# Designing a helical minibinder against a DUF722 protein

A partly apolar surface edged with charges poses two chemical problems: a binder must cover the exposed hydrocarbon while accommodating the polar groups beside it. The DUF722 domain-containing protein of Weissella muntiaci presented such a site, formed from helices and loops. All structures and outcomes here were computed, and binding was never measured.

Target sequence: MARKDNKMADKIDKILQSYFSGDMAKDIEARKEFVNVRGRVDDVTLENDPQLLVMQHHFNICKMWTDDLPGIRLEVIGGIYKKELTWLEASFEYNVSRTTIAEWRNLLKRHIKPWLFISTNENNK

Starting binder, 67 residues: KEELEKELKEFLKEYEELHDEAQKELKKYAKEGGGSPEEYNKIIVKYFKEMNETYKKIKAVKKELNS

Folding the sequences together gives this model.
Amino acid sequence: MARKDNKMADKIDKILQSYFSGDMAKDIEARKEFVNVRGRVDDVTLENDPQLLVMQHHFNICKMWTDDLPGIRLEVIGGIYKKELTWLEASFEYNVSRTTIAEWRNLLKRHIKPWLFISTNENNK
Amino acid sequence: KEELEKELKEFLKEYEELHDEAQKELKKYAKEGGGSPEEYNKIIVKYFKEMNETYKKIKAVKKELNS
């Protein structure tokens, strides 16, 4: 199996990967369906499910900070997180240094990080 | 146009204040040994419900600014 550049996965990278791949949106819809089925028995609503509220918050933050990115930056970052581009491929195809791509990604992660970590000691590793 | 930009700034500030307060309460919850799952859920519902509603207002104002 070809080894991806799989350094220690950052929690933020996992969240952005889920956002860009569409998995986060799919997981939110699946959770909504689960809550709707359970709510017929337990009288639980979409407005009161803690897991769904947090998932929606994470999606909203990702969307807020990515919607205003310049188009090339969004295409490069998105392609990398979707695993449709390697860093080298992105650098060549978009004529941008890998150092610049790293700066773009790190800036995005820095903006998102304060919003995505509502932590307990047990969850903050 | 200027009224919408002012409104957007106010909603963004409200969103930040809710998030900061939620973080404060969750850190307090964790520091005090975690308490019960019911207490955790109560904090989440209280703050994230309002944050998600405020986000809808932010999105609506942004849409009007772009129309």

The binder met the target with two helices. Each variant was made from, and compared with, the best design so far, called the baseline. All replacements were in the binder.

## Q23Y/N41W

Gln23, on the first helix, lay against target Ile118, and Asn41, on the second, against target Pro50. Compared with the baseline, the binder carrying Q23Y/N41W showed a large loss of predicted affinity. It could not be placed reliably on the target. One or both rings may have been too bulky.

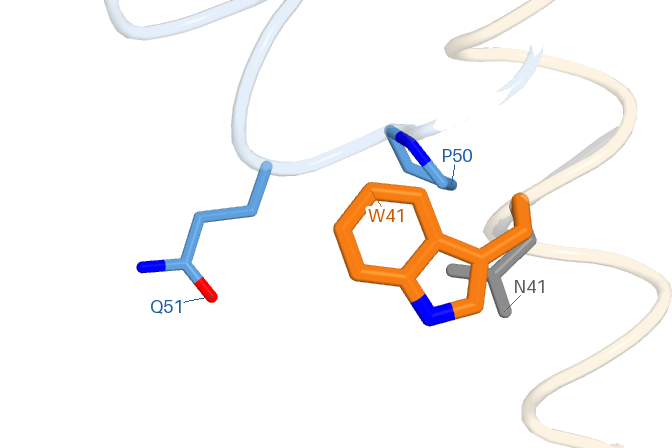
N41W is shown near target Pro50 and Gln51, with the variant laid onto the earlier design's pose (old side chain gray, new orange, target blue). Each close-up shows one of several predicted models, with close polar atoms joined by dashes; the description keeps to bonds found in a majority of the models.

## H19Y/P37Q

His19 touched target Trp115 and Ile118 and hydrogen-bonded to the Trp115 backbone, while Pro37 had no lasting contact. H19Y/P37Q produced tighter predicted binding and became the baseline. Tyr19 packed against target His57 and Trp115 and bonded to the backbone of Pro114 and Trp115. Binder Leu26, Ile44 and Phe48 now met target Phe117, and packing on Ile118 was lost. Gln37 made no stable contact, so the larger ring was the likelier cause, though it was not tested alone.

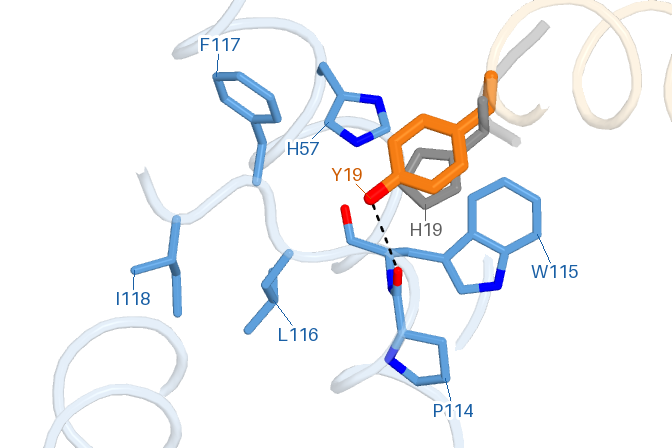
H19Y is shown with target His57 and Pro114 through Ile118.

## E10G/K49R

Glu10 had no persistent contact, whereas Lys49 formed a salt bridge with target Glu47. With E10G/K49R, predicted binding held steady, and the baseline stood. Arg49 rested against target Glu47 and Leu53 without the bridge, suggesting that this ion pair contributed little.

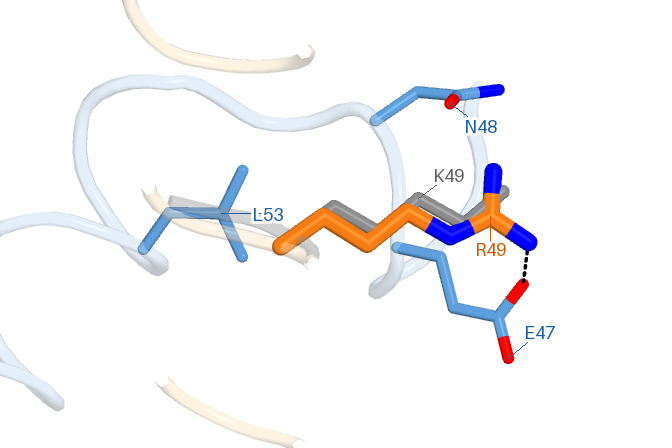
K49R is shown with target Glu47, Asn48 and Leu53.

## K6R/K49R/N52A/Y55F

Lys6 lacked a stable contact, Lys49 paired with target Glu47, Asn52 hydrogen-bonded to target Asn60, and Tyr55 lay on target Asn60 and Met64. The net prediction was essentially unaffected binding, and nothing was carried forward. Arg49 kept the salt bridge and bonded to target Asn48. Ala52 lost its contact, while Phe55 kept its packing and added target Lys63. The Asn52 bond and Tyr55 hydroxyl appeared dispensable, unless gains masked their loss.

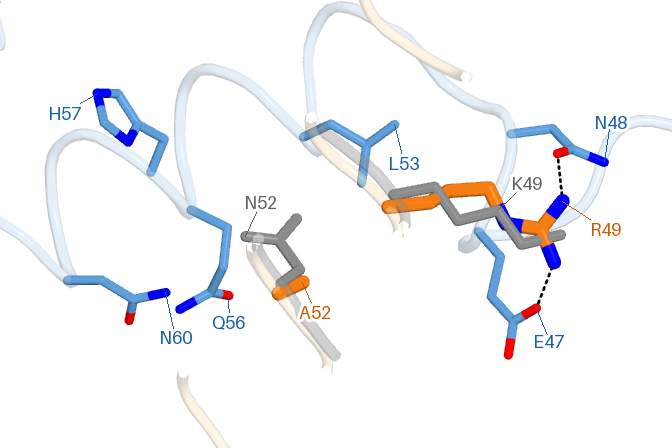
K49R and N52A are shown with target Glu47, Asn48, Leu53, Gln56, His57 and Asn60.

## L12K/Y15M/V45Q/K49Y

Leu12 grazed target Met64, while Tyr15 hydrogen-bonded to target His57 and packed against it, Ile61, Met64 and Trp115. Val45 touched target Asn48, Pro50 and Leu53, and Lys49 paired with Glu47. These replacements diminished predicted binding and were discarded. Of those target partners, Met15 kept only Trp115, Gln45 kept only Asn48, and Lys12 had none. Tyr49 touched target Glu47 and Leu53, and binder Tyr19 lost contact with target His57. Reduced packing at positions 15 and 45 was a plausible cause.

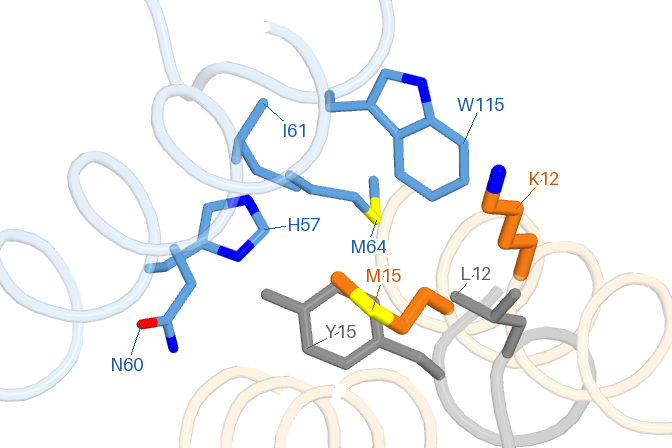
Y15M and L12K are shown with target His57, Asn60, Ile61, Met64 and Trp115.

## E16A/G35R

Glu16 leaned on target Trp115, and Gly35, in the connecting loop, had no regular partner. Relative to the baseline, E16A/G35R showed no appreciable change in predicted affinity and was not kept. Ala16 still touched the tryptophan and Arg35 gained no contact, so a methyl group apparently sufficed at position 16.

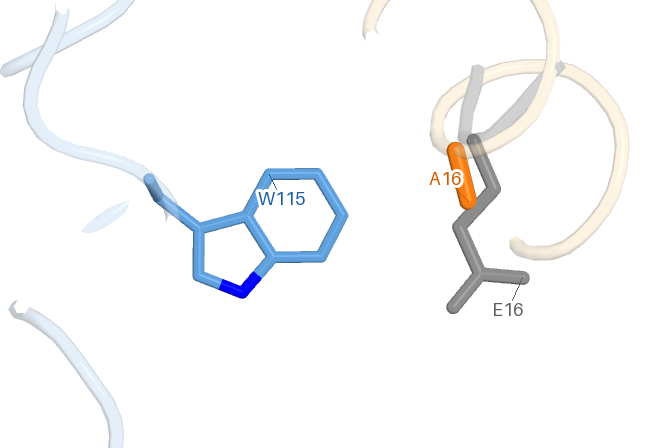
E16A is shown with target Trp115.

## L26F/Y55F

Leu26 packed against target Phe117, and Tyr55 against target Asn60 and Met64. L26F/Y55F produced roughly equivalent predicted binding, leaving the baseline in place. Phe26 extended to target Ile118 and Ser119, and Phe55 again reached Lys63. Broader contact at these edges seemed to bring no advantage.

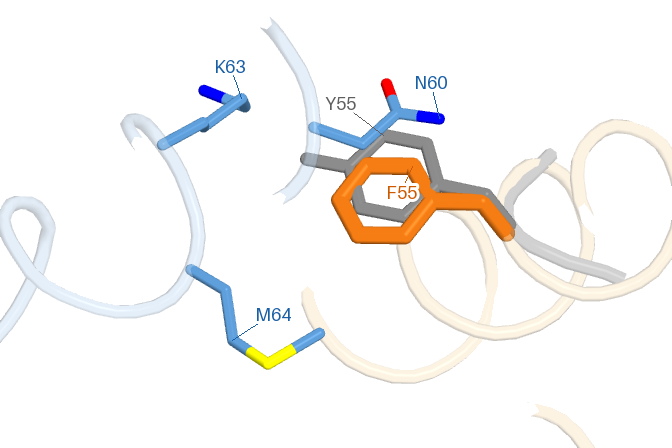
Y55F is shown with target Asn60, Lys63 and Met64.

## E16A/Y19F/K49R/Y55F

Tyr19 packed against target His57 and Trp115 and bonded to the Pro114 and Trp115 backbone. Glu16, Lys49 and Tyr55 met target Trp115, Glu47 and the Asn60/Met64 pair, respectively. With these replacements, modelled binding stayed level, and the baseline was retained. Phe19 lost both hydrogen bonds but packed on target His57, Pro114 and Trp115, while the other new residues kept their neighbors. The ring at position 19 therefore probably mattered more than its hydroxyl.

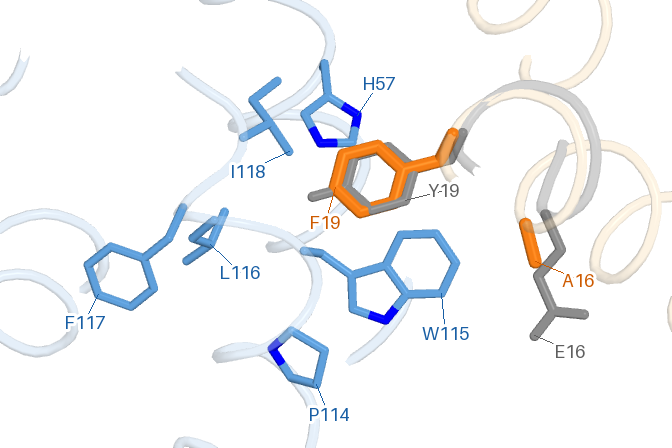
Y19F and E16A are shown with target His57 and Pro114 through Ile118.

## Y15K/M51H

Tyr15 and Met51 both packed against target His57, the tyrosine also bonding to it and covering Ile61, Met64 and Trp115. The result was far poorer predicted binding, with no dependable model of the complex, and the pair was dropped. Burying a lysine charge in place of a ring would be costly, although His51 may have shared responsibility.

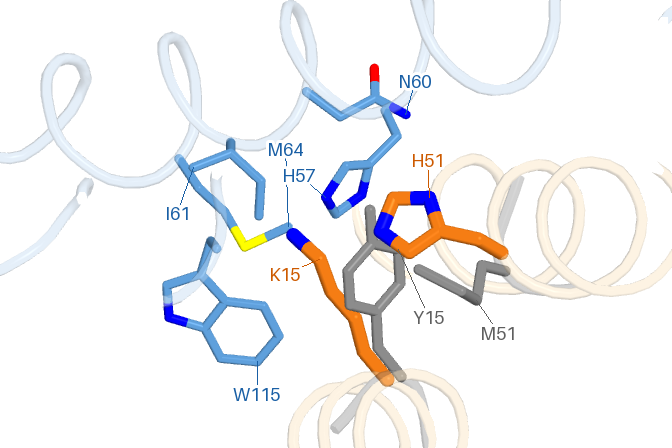
Y15K and M51H are shown on the earlier design's pose with target His57, Asn60, Ile61, Met64 and Trp115.

## L26M/F48H

Leu26 touched target Phe117, while binder Phe48 sat among target Leu53, Val54, His57 and Phe117. Predicted binding was severely diminished by L26M/F48H, and the baseline stood. No trustworthy bound arrangement emerged. Methionine resembles leucine, so the polar imidazole in a largely apolar pocket was the more probable cause.

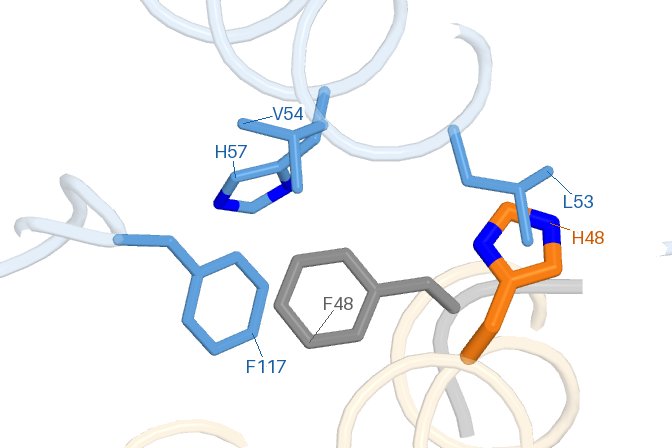
F48H is shown with target Leu53, Val54, His57 and Phe117.

## L12G/E16D/Y40W/N52E

Leu12 brushed target Met64, Glu16 and Tyr40 touched target Trp115 and Phe117, respectively, and Asn52 bonded to target Asn60. Against the baseline, this variant lost predicted affinity and was set aside. Gly12 lost contact and Trp40 only skimmed target Phe117 and Ser119, whereas Asp16 and Glu52 kept their partners. Glycine and aspartate favor helices poorly, so a less stable first helix may have contributed.

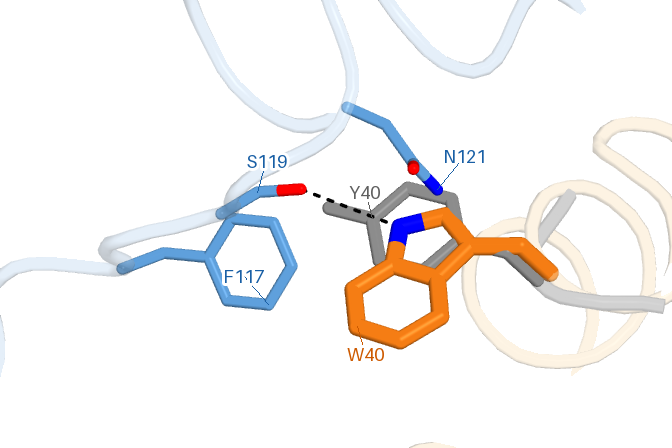
Y40W is shown with target Phe117, Ser119 and Asn121.

## F48W/K49Q

Binder Phe48 occupied the pocket of target Leu53, Val54, His57 and Phe117, and Lys49 paired with target Glu47. F48W/K49Q produced much looser predicted binding and was rejected. Its position on the target was uncertain. Since the salt bridge had been lost earlier without penalty, an oversized indole was the likelier explanation.

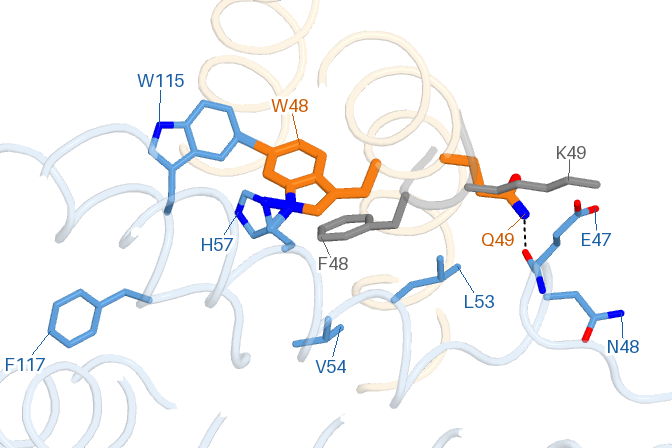
F48W and K49Q are shown with target Glu47, Asn48, Leu53, Val54, His57, Trp115 and Phe117.

## E16I/Y40F/N52V/Y55Q

Glu16 touched target Trp115, Tyr40 touched target Phe117, Asn52 bonded to target Asn60, and Tyr55 covered Asn60 and Met64. With these replacements, predicted binding weakened sharply, and none was kept. No reliable complex was available to explain the result. Losing the ring at position 55, or adding two β-branched residues to the helices, could have been responsible.

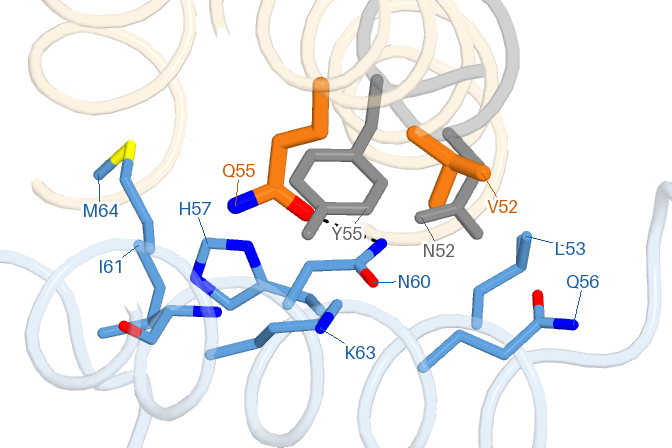
Y55Q and N52V are shown with target Leu53, Gln56, His57, Asn60, Ile61, Lys63 and Met64.

## Y19H/L26F/Y40S/M51K

Tyr19 spanned target His57 and Trp115, Leu26 and Tyr40 touched target Phe117, and Met51 lay on His57. Overall, predicted binding was poorer, and the baseline remained. His19 bonded to the same target backbone groups but no longer packed on His57, again pointing to the value of ring packing. Phe26 spread along the target loop, Ser40 lost contact, and Lys51 bonded to target His57, possibly at the cost of partly burying its charge.

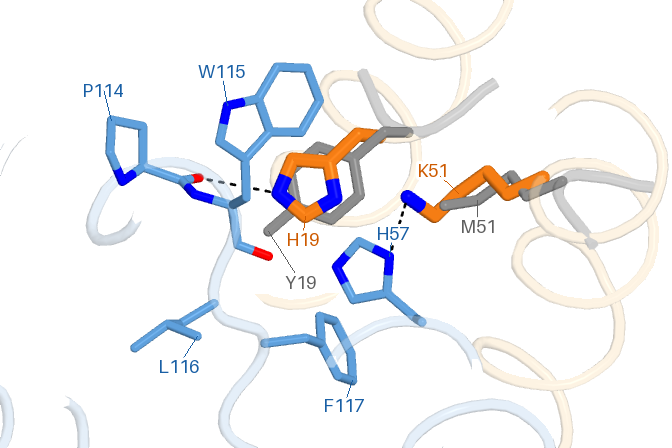
Y19H and M51K are shown with target His57 and Pro114 through Phe117.

## E16A/K59E

Glu16 rested on target Trp115, and Lys59, on the second helix, had no steady partner. Predicted binding was enhanced by E16A/K59E, which became the baseline. Ala16 kept its contact, and Glu59 formed a salt bridge with target Lys63, despite lying near the like charge of target Asp67. Because E16A had appeared in two neutral variants, the charge reversal probably supplied the gain.

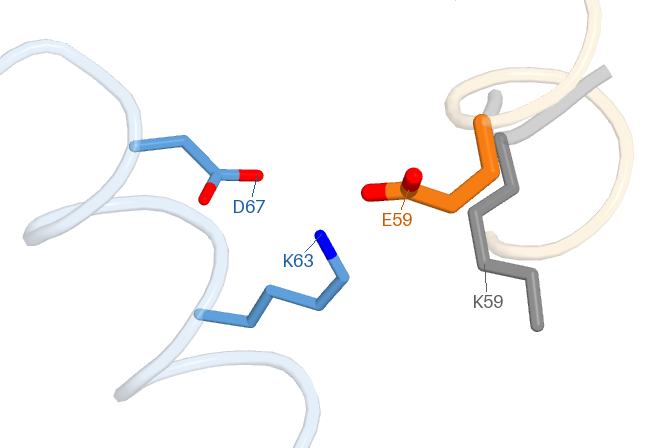
K59E is shown with target Lys63 and Asp67.

## Y19A/Q23L/Y29Q/Y55F

Tyr19 packed on target His57, Pro114 and Trp115 and bonded to the backbone of the latter two. Gln23 grazed target Pro114, Tyr29 had no stable contact, and Tyr55 lay on target Asn60 and Met64. Compared with the new baseline, this variant lost predicted affinity and was discarded. Ala19 touched only target Trp115, Leu23 and Gln29 had no lasting partners, and binder Lys62 lost its salt bridge with target Asp67. Phe55 had been tolerated before, leaving the missing ring at position 19 as the leading explanation.

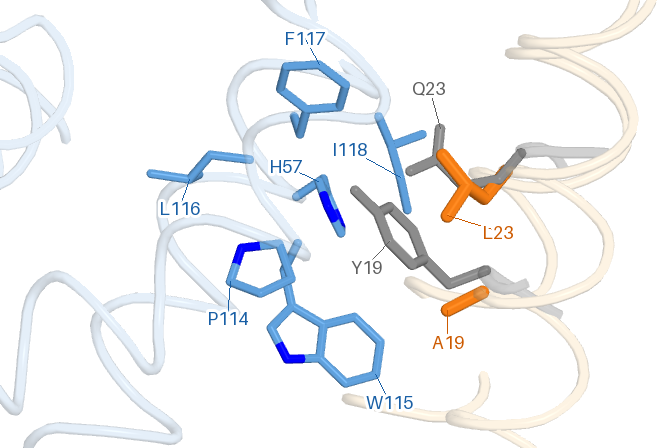
Y19A and Q23L are shown with target His57 and Pro114 through Ile118.

## K1S/Y29W/Y40Q/K49R

Lys1 and Tyr29 had no persistent contacts. In this baseline, Tyr40 touched target Asn121, and Lys49 met target Glu47 and Leu53, retaining its salt bridge. The replacements produced tighter predicted binding and were carried forward. Gln40 hydrogen-bonded to target Ser119, Trp29 brushed target Thr120 and Asn121, and Arg49 bonded to target Asn48 and the Glu47 backbone. Ser1 made no contact. Earlier variants with K49R had been neutral, so a better fit to the polar loop at positions 29 and 40 was plausible, though unproven.

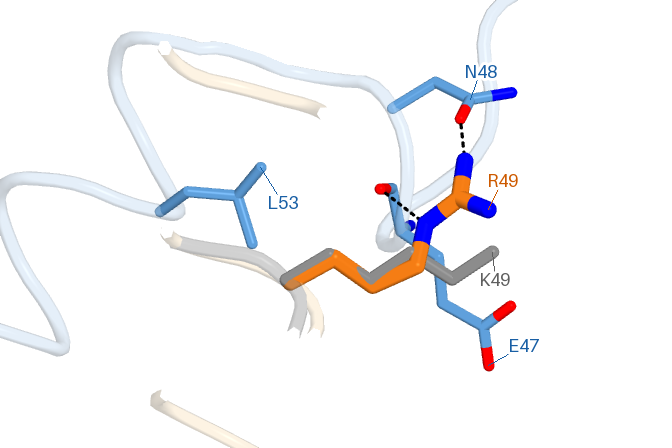
K49R is shown with target Glu47, Asn48 and Leu53.

## The resulting design

The best design combined H19Y/P37Q, E16A/K59E and K1S/Y29W/Y40Q/K49R. Its interface was modelled with confidence, and its predicted binding far exceeded that of the starting binder.

Final sequence: SEELEKELKEFLKEYAELYDEAQKELKKWAKEGGGSQEEQNKIIVKYFREMNETYKKIEAVKKELNS

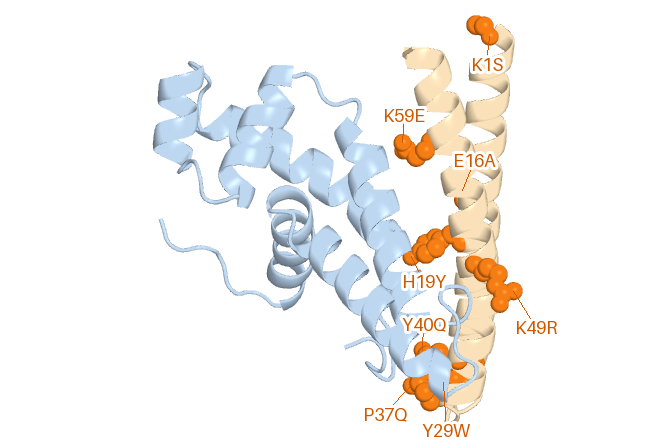
The final complex is shown with the target pale blue, the binder pale orange and the side chains that differ from the start as orange spheres.

## What the target wants from a binder

The predictions favored an aromatic center, although replacements were always tested in groups. Binder Tyr15 covered target His57 and Met64, tyrosine or phenylalanine at position 19 spanned target His57 and Trp115, and Phe48 filled the pocket beside target Leu53, Val54 and Phe117. Apolar Leu26, Ile44, Val45 and Met51 surrounded these rings, with an aromatic residue at position 55 over target Met64.

At the rim, the favored design placed an acid at position 59 opposite target Lys63, a base at 62 opposite target Asp67, and glutamine at 40 beside target Ser119. Alanine sufficed at position 16, and lysine or arginine served at 49.

The predictions disfavored variants that removed the ring at position 15 or 55, shrank it at 19, put histidine or tryptophan at 48, introduced polar groups at 45 or 51, or added bulky rings at 23 and 41 together.